Interviewer: The target is the staphylococcal tRNA threonylcarbamoyladenosine biosynthesis protein TsaE: MIRINNLHEMDTFAAKLVSTLVTGDLILLNGDLGAGKTTLAQFIGKHLGVKRHINSPTFNIIKSYQGSKLKMHHMDCYRLEGMEEDLGFDEYFDDDGISIVEWSQFIQDLLPEEHLTIDIHIINEQERELSLNAQGKHYEAIKEAIENEYFID

The starting design is a 77-residue minibinder: SERERRRIRLMQLATIYYNAIDDPELQDAFDKLLEENFEEIERILDELEEIADKEGMSEEELQELFFKRLDEFLANQ

Predicted starting complex, target first:
Amino acid sequence: MIRINNLHEMDTFAAKLVSTLVTGDLILLNGDLGAGKTTLAQFIGKHLGVKRHINSPTFNIIKSYQGSKLKMHHMDCYRLEGMEEDLGFDEYFDDDGISIVEWSQFIQDLLPEEHLTIDIHIINEQERELSLNAQGKHYEAIKEAIENEYFID
Amino acid sequence: SERERRRIRLMQLATIYYNAIDDPELQDAFDKLLEENFEEIERILDELEEIADKEGMSEEELQELFFKRLDEFLANQ
């Protein structure tokens, strides 16, 4: 588990994460409303070289951004609760770039089997605790690389 | 429900349309247009689906007509 004490540390975490990512990678962001999923997505986009302001999708569900390093597909499945409709997510998962998914439990049966999940736990107003869960060898290596930077003193 | 199904279809088409726009400022304008005019845009899609059923249009033809209507909406901003 990784302790995040403020927004600057969340930004630093996003930088470390982005350094491990390659095209085709899938990151799931889990957490309650207000946990900081969109804030983390914004920092990830920043480090991918996205210059635009990144907002959670509303009625569009998926917004794609061009970064100087990689493309970013930002997905927010919140509006899909109770609906099991495939909106063509595979076109984005299989596309060039990184896929970032908020509220992925609403499309669980449509997700690629291999991915990295980041659970964001609220400690208090400023502090978060991150849990990394890897599915697949590639994402296990990413998780290990990140955790070694936090647990090596 | 029928209302939820119509919203899903609109969300699908809106996602395709949004991501096909090359200009970021135009993407932002469409995002705002959709949010402010959701019910009217939904009604337009319903009308086009009804026409498509009667005339035997393909889904691709329906999508093209709908996107033309969205182009018109966006041009009036």

Where do they meet?

Designer: The binder's first helix runs past the target's Met83 and Leu87 to the strand carrying Ile62, Lys63 and Ser64. Its second helix meets the target's Arg52, Phe59, Asn60 and Lys63. All structures and binding effects here are computed, not measured.

Interviewer: How is the binder's F38W mutant predicted to bind compared with the starting design?

Designer: About the same. Phe38, in the second helix, rests against the target's Phe59, and tryptophan does likewise. The binder's Leu34 also picks up the target's Asn60, but the bigger ring brings no apparent advantage, so Phe38 stays.

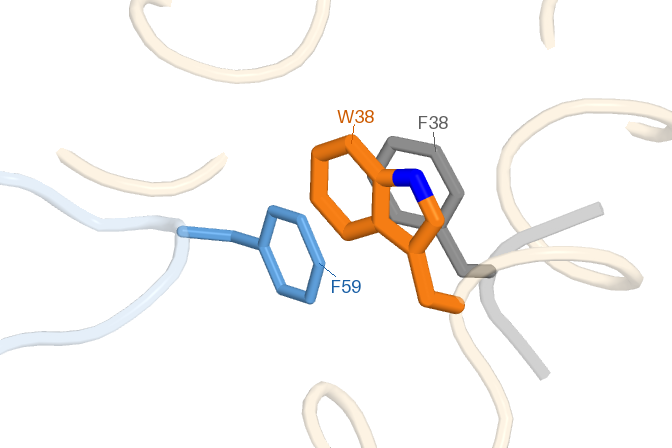
F38W beside the target's Phe59, with the old side chain gray, the new one orange and target residues blue. In every panel, a dashed line is a polar contact in that particular model; the text goes by what most predictions agree on, which may be fewer bonds.

Interviewer: Are Q12V, F30S and L34Q together predicted to strengthen or weaken binding?

Designer: To weaken it, and the mutant has no reliable pose. Gln12 lay against the target's Leu87, Leu34 against its Phe59, and Phe30 grazed its Asn60. Making two hydrophobic positions polar could cost packing or helix stability, but the three effects can't be separated.

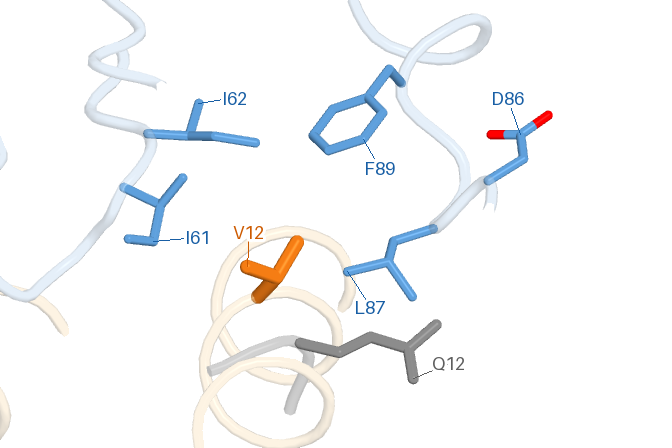
Q12V with the target's Ile61, Ile62, Asp86, Leu87 and Phe89.

Interviewer: With E35W and F38I, is the binder predicted to become less sticky?

Designer: Yes, less sticky, with no dependable placement on the target. Glu35 only brushed the target's Phe59, while Phe38 sat against it. Losing the ring at 38 or adding bulk at 35 might spoil that fit.

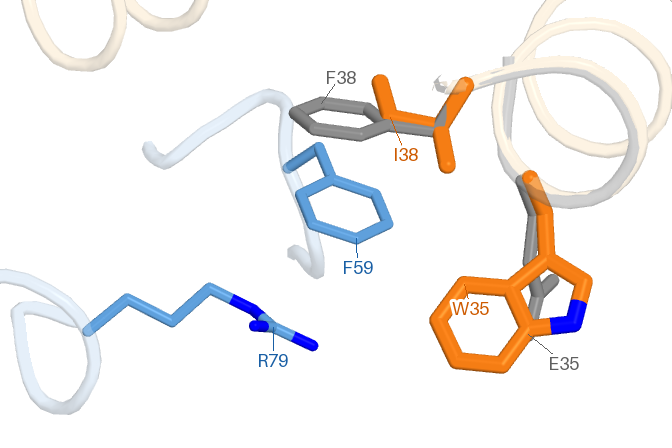
E35W and F38I, overlaid on the earlier pose, near the target's Phe59 and Arg79.

Interviewer: Will N19D let the binder engage the target more strongly?

Designer: No, the prediction is weaker binding and an uncertain pose. Asn19, in the first helix, hydrogen-bonds to the backbone of the target's Ile62 and Ser64. Its amide can both donate and accept, which suits an exposed strand edge. Aspartate is similar in shape but charged and unable to donate, which probably breaks the pairing.

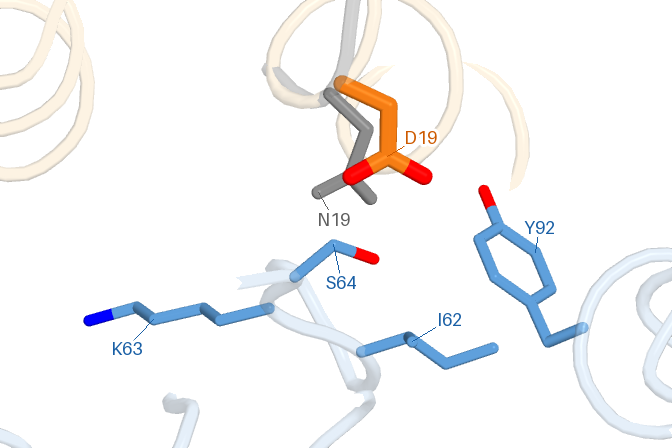
N19D, overlaid on the earlier pose, with the target's Ile62, Lys63, Ser64 and Tyr92.

Interviewer: How does the mutant with Y18F, N19F and F38L compare?

Designer: It is predicted to bind more weakly and finds no convincing pose. Tyr18 hydrogen-bonded to the target's Arg52, Asn19 to the strand backbone, and phenylalanine side chains can do neither. Leucine also removes the ring facing the target's Phe59. No single mutation can be blamed.

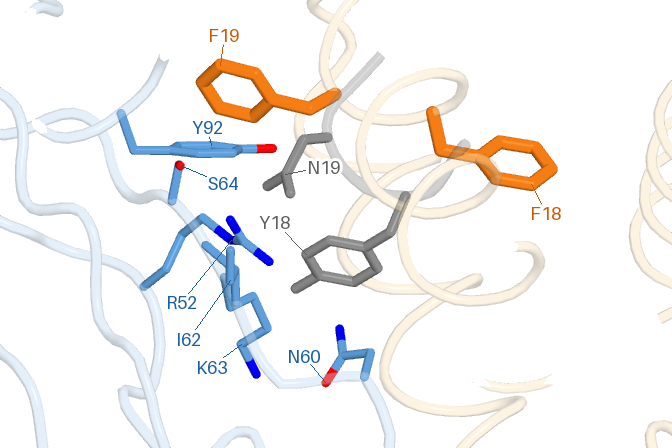
N19F and Y18F with the target's Arg52, Asn60, Ile62, Lys63, Ser64 and Tyr92.

Interviewer: Should D31S strengthen or weaken binding?

Designer: It is predicted to weaken it, leaving the pose unresolved. Asp31, in the second helix, forms a salt bridge with the target's Lys63 and a hydrogen bond with its Asn60. Serine is shorter and neutral, so it presumably can't replace that anchor.

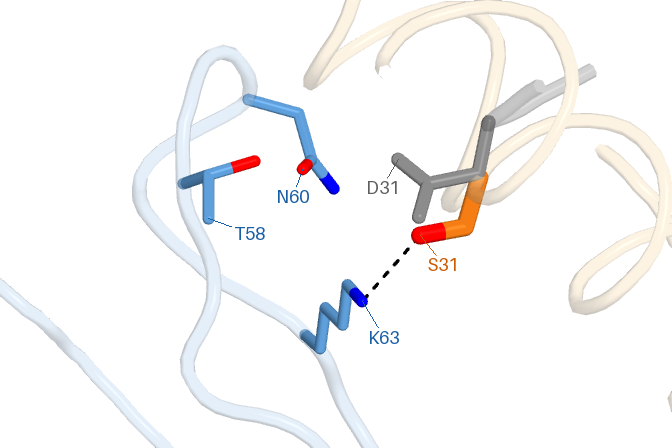
D31S near the target's Thr58, Asn60 and Lys63.

Interviewer: Is Y18W expected to make the binder less sticky?

Designer: No, stickier in the prediction, and it becomes the best design so far. Tyr18, in the first helix, lay against the target's Asn60 and Lys63 and hydrogen-bonded to its Arg52. Tryptophan gives up that bond, keeps the packing and reaches the target's Tyr65. Broader aromatic coverage seems worth more here than the hydroxyl.

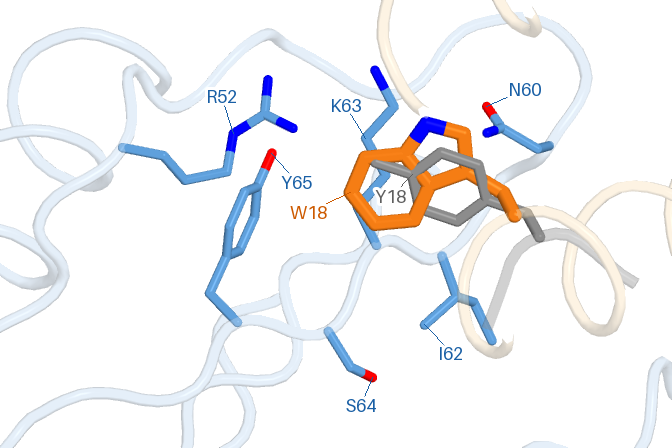
Y18W with the target's Arg52, Asn60, Ile62, Lys63, Ser64 and Tyr65.

Interviewer: On that design, will I8F with N19F give stronger engagement?

Designer: No, predicted binding is far weaker, with no trustworthy pose. Ile8 nestled against the target's Met83, Glu85 and Leu87, where a rigid ring may not fit. Asn19's bonds to the strand are also forfeited, so either mutation could be responsible.

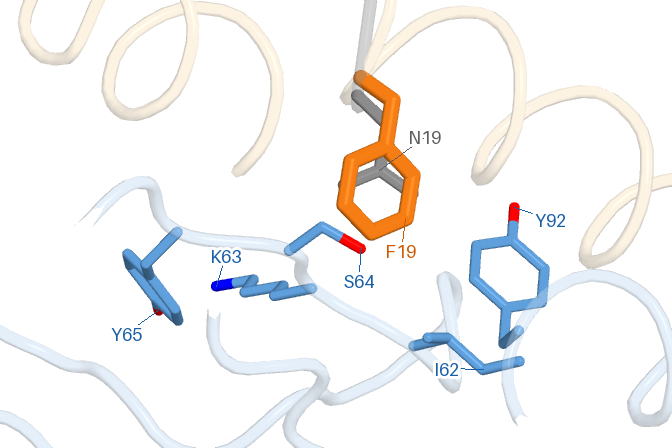
N19F, overlaid on the earlier pose, with the target's Ile62 through Tyr65 and Tyr92.

Interviewer: How do Q27E, D28N and F38I together compare with the best design so far?

Designer: The mutant is predicted to bind much more weakly and has no settled pose. Gln27 hydrogen-bonded to the target's Arg52, and Asp28 formed a salt bridge with it. Moving the negative charge along the helix may disturb that geometry, but the ring against the target's Phe59 disappears too.

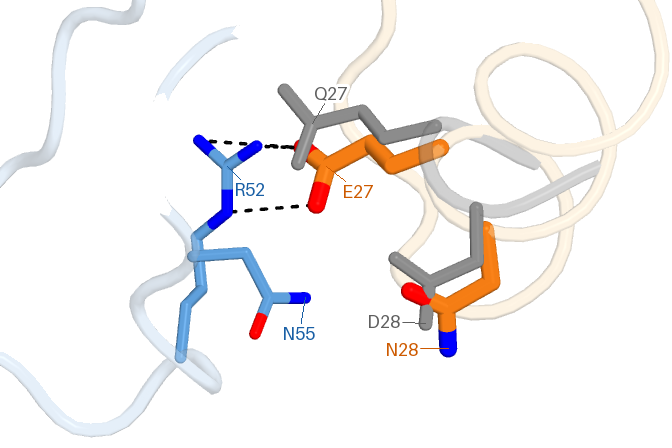
Q27E and D28N near the target's Arg52 and Asn55.

Interviewer: Are Q12W, I16K and Q27N predicted to strengthen or weaken binding?

Designer: To strengthen it greatly, and all three carry forward. Gln12, in the first helix, hardly reached the target's Leu87. Trp12 fits among its Ile61, Ile62, Leu87, Gly88, Phe89 and Tyr92, and hydrogen-bonds to the Leu87 backbone. An indole suits such a pocket, offering a broad nonpolar face and an NH donor.

Position 16 has no consistent contact before or after, and Asn27 keeps the bond to the target's Arg52. Nearby, the binder's Ile8 gains the target's Leu80 and its Met11 gains Arg79. The contacts point to Trp12, though this mutant alone can't assign credit.

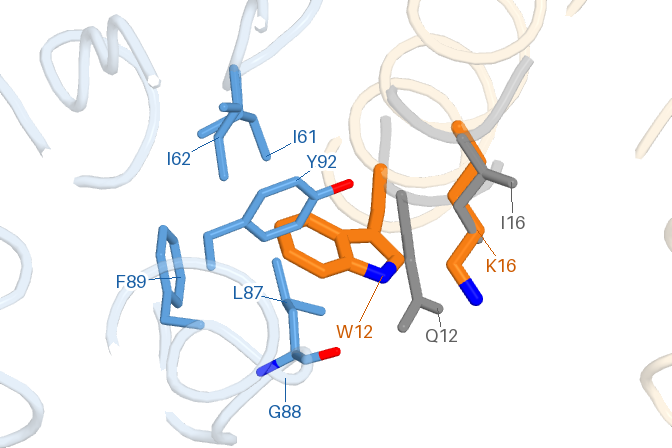
Q12W and I16K with the target's Ile61, Ile62, Leu87, Gly88, Phe89 and Tyr92.

Interviewer: With R5Q and P24E added, does the binder become less sticky?

Designer: No, it is predicted to become stickier, and this is now the best design so far. Arg5, early in the first helix, only skimmed the target's Glu84. Gln5 lies against it and hydrogen-bonds to the backbone of Gly82 and Glu84. In the second helix, Glu24 keeps proline's contact with the target's Arg52 and adds a bond to its His53 backbone. Either or both may help, despite the binder's Ile8 losing touch with the target's Leu87.

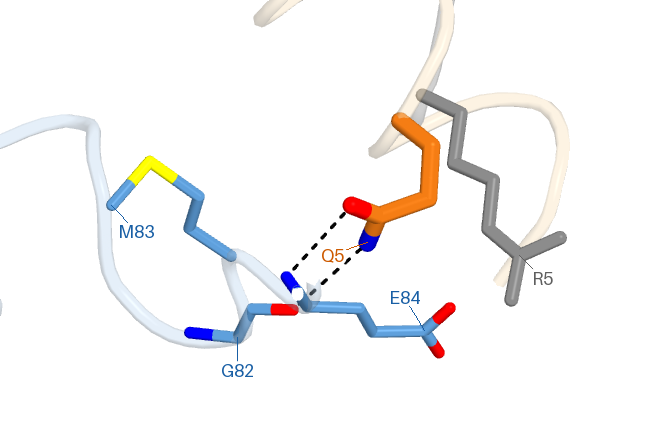
R5Q beside the target's Gly82, Met83 and Glu84.

Interviewer: Will N19R let it engage more strongly?

Designer: No, far less strongly in the prediction, and the pose is uncertain. Arginine has plenty of donors but is long and charged, and its side chain can't accept a hydrogen bond. Taken with the aspartate result, this suggests the backbone of the target's Ile62 and Ser64 needs a short, neutral amide.

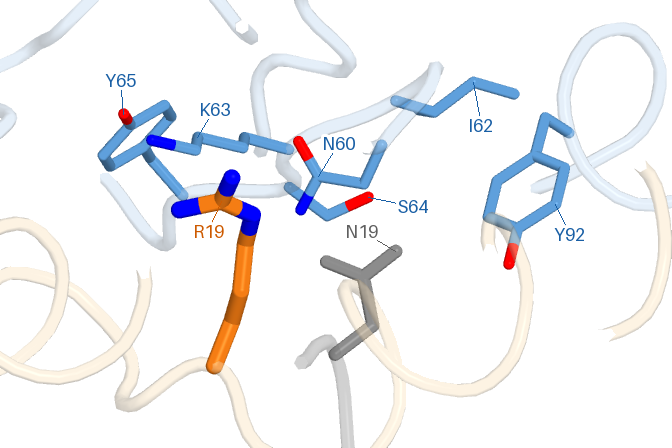
N19R, overlaid on the earlier pose, with the target's Asn60, Ile62 through Tyr65, and Tyr92.

Interviewer: How does the mutant with M11W, W18D and L34I bind?

Designer: Much more weakly, by prediction, with no credible pose. Flexible Met11 fitted against the target's Phe59, Ile61 and Arg79, where tryptophan may be too bulky. Aspartate removes Trp18's cover over the target's Lys63 and Tyr65, and isoleucine reshapes a contact with its Phe59. Any of these could contribute.

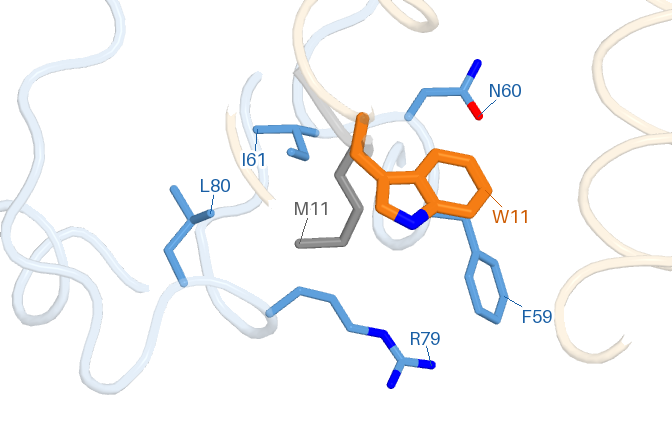
M11W with the target's Phe59, Asn60, Ile61, Arg79 and Leu80.

Interviewer: Should I8L, E24D and L34F strengthen or weaken binding?

Designer: They are predicted to weaken it sharply. Leu8 still meets the target's Leu80 and Met83, and Phe34 its Phe59. Asp24 trades the bond to the target's His53 backbone for a salt bridge with Arg52, which the binder's Asp28 also gains. The binder's Thr15 loses its bond to the target's Ile62 backbone, and its Glu35 leaves Phe59. These modest shifts don't explain so large a drop.

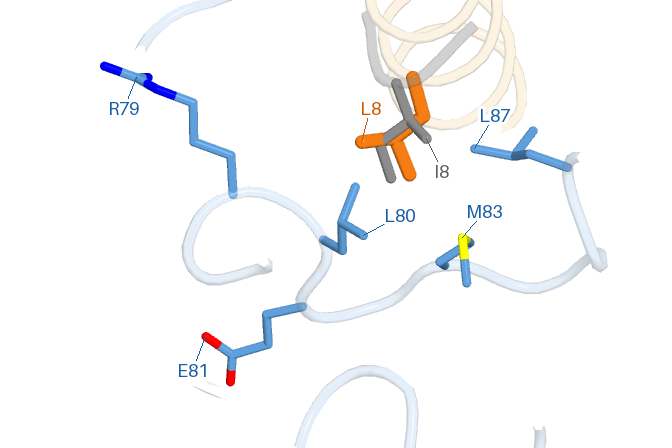
I8L with the target's Arg79, Leu80, Glu81, Met83 and Leu87.

Interviewer: Do K16R, D23A and D31E make the binder less sticky?

Designer: Yes, far less sticky in the prediction, with no reliable placement. Lys16 had only a glancing contact with the target's Glu91, as did Asp23, in the binder's loop, with its Arg52. Asp31 held the salt bridge to the target's Lys63. Glutamate keeps the charge but may overshoot, although Asp23 could also matter for shaping the loop.

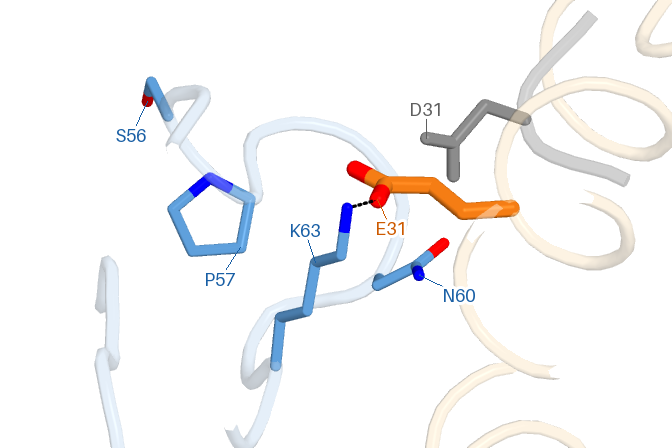
D31E near the target's Ser56, Pro57, Asn60 and Lys63.

Interviewer: Will K16I give stronger engagement?

Designer: No, predicted binding is about as strong, so Lys16 stays. Restoring isoleucine removes the faint contact with the target's Glu91 and adds no steady one of its own. That suggests lysine contributed little to the earlier gain it accompanied.

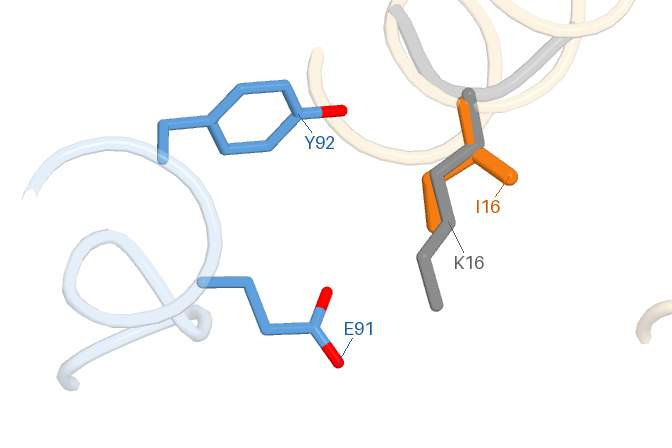
K16I near the target's Glu91 and Tyr92.

Interviewer: How do Q5K, D31Y and L34I compare with the best design so far?

Designer: The mutant is predicted to bind far more weakly. Lys5 loses glutamine's bonds to the target's Gly82 and Glu84 backbone and just grazes Met83. Tyr31 lies against the target's Asn60 and Lys63 and bonds to its Ile62 backbone, but gives up the salt bridge. Ile34 slips off the target's Phe59, and the binder's Met11 loses Ile61 and Arg79. New salt bridges, from the binder's Lys16 to Glu91 and its Asp28 to Lys63, apparently don't compensate.

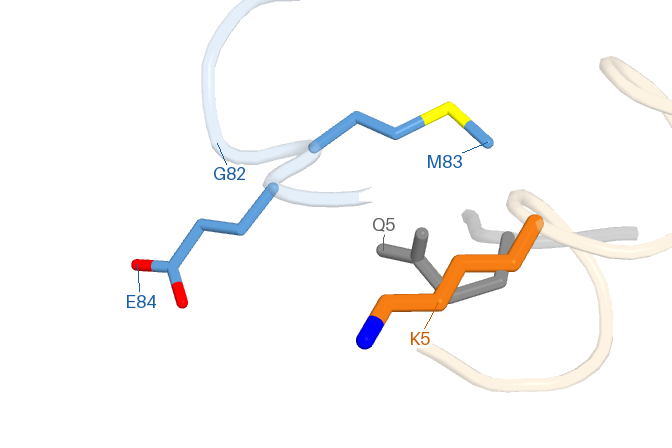
Q5K beside the target's Gly82, Met83 and Glu84.

Interviewer: Is W12Q predicted to strengthen or weaken binding?

Designer: To weaken it greatly. Glutamine touches only the target's Leu87, leaving the rest of the pocket and the backbone bond behind. The binder's Gln5 also loses its hold on the target's Gly82 and Glu84. This reversal isolates Trp12 as a major contributor, and suggests it helps steady that loop against the binder.

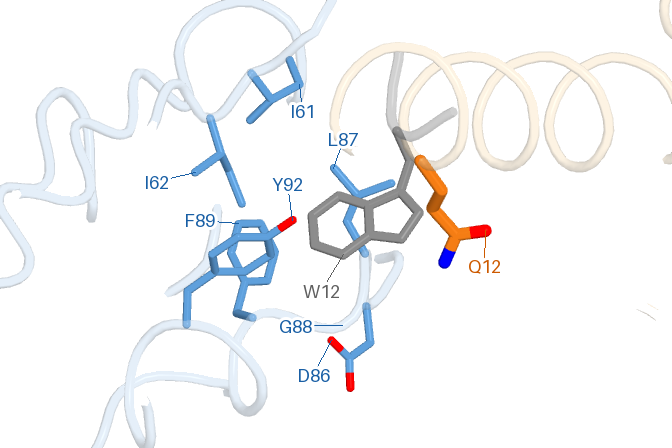
W12Q with the target's Ile61, Ile62, Asp86 through Phe89, and Tyr92.

Interviewer: With Q5R, N19H and D23E, does the binder become less sticky?

Designer: Yes, predicted binding falls steeply, and no dependable pose emerges. The mutant replaces Gln5 and Asn19, both amides bonded to target backbone, along with Asp23 at the fringe of the target's Arg52. Histidine may not reproduce asparagine's geometry, but the causes remain entangled.

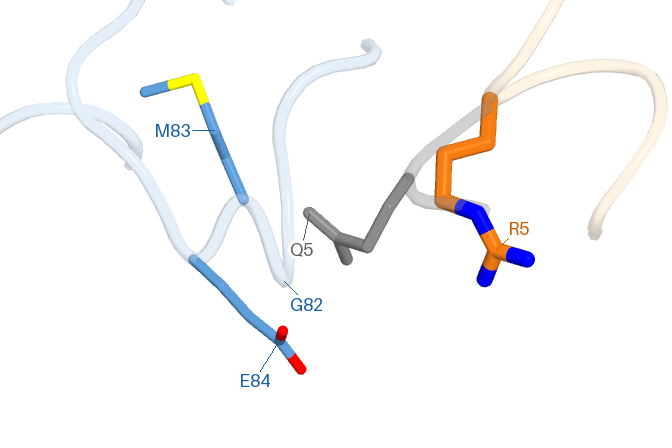
Q5R, overlaid on the earlier pose, beside the target's Gly82, Met83 and Glu84.

Interviewer: Which design comes out best overall?

Designer: The one carrying R5Q, Q12W, I16K, Y18W, P24E and Q27N. It is predicted to bind far better than the starting design, with a confidently modelled interface.

Its sequence is: SEREQRRIRLMWLATKYWNAIDDEELNDAFDKLLEENFEEIERILDELEEIADKEGMSEEELQELFFKRLDEFLANQ

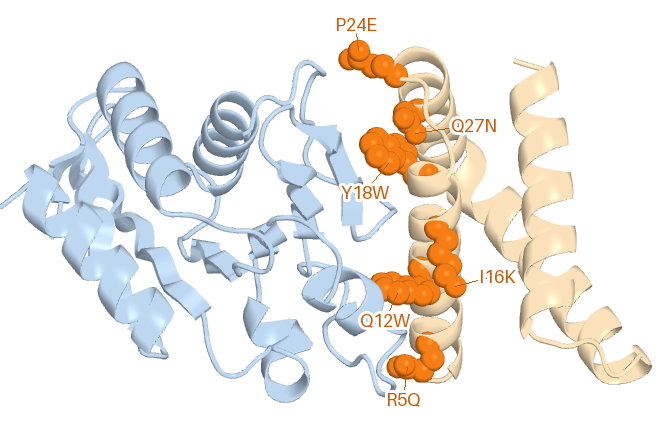
The final complex, with the target pale blue, the binder pale orange and side chains that differ from the start as orange spheres.

Interviewer: What does this target want from a binder?

Designer: The predictions favor tryptophan at binder position 12, filling the target's pocket around Ile61, Ile62, Leu87, Phe89 and Tyr92, and another at 18, covering its Lys63 and Tyr65. They favor Asn19 against the strand backbone, where Thr15 also bonds, and Asp31 opposite the target's Lys63.

Less firmly, since these positions changed only in combinations, they favor Gln5 at the target's Gly82 to Glu84 loop, and Glu24 and Asn27 by its Arg52. The same caution applies to keeping Ile8, Met11 and Leu34 for hydrophobic packing. At 38, either phenylalanine or tryptophan serves against the target's Phe59, and 16 accepts lysine or isoleucine.

The predictions argue against going back to glutamine at 12, putting a charge at 19 or dropping the carboxylate at 31. Added salt bridges don't appear to make up for lost packing and backbone hydrogen bonds.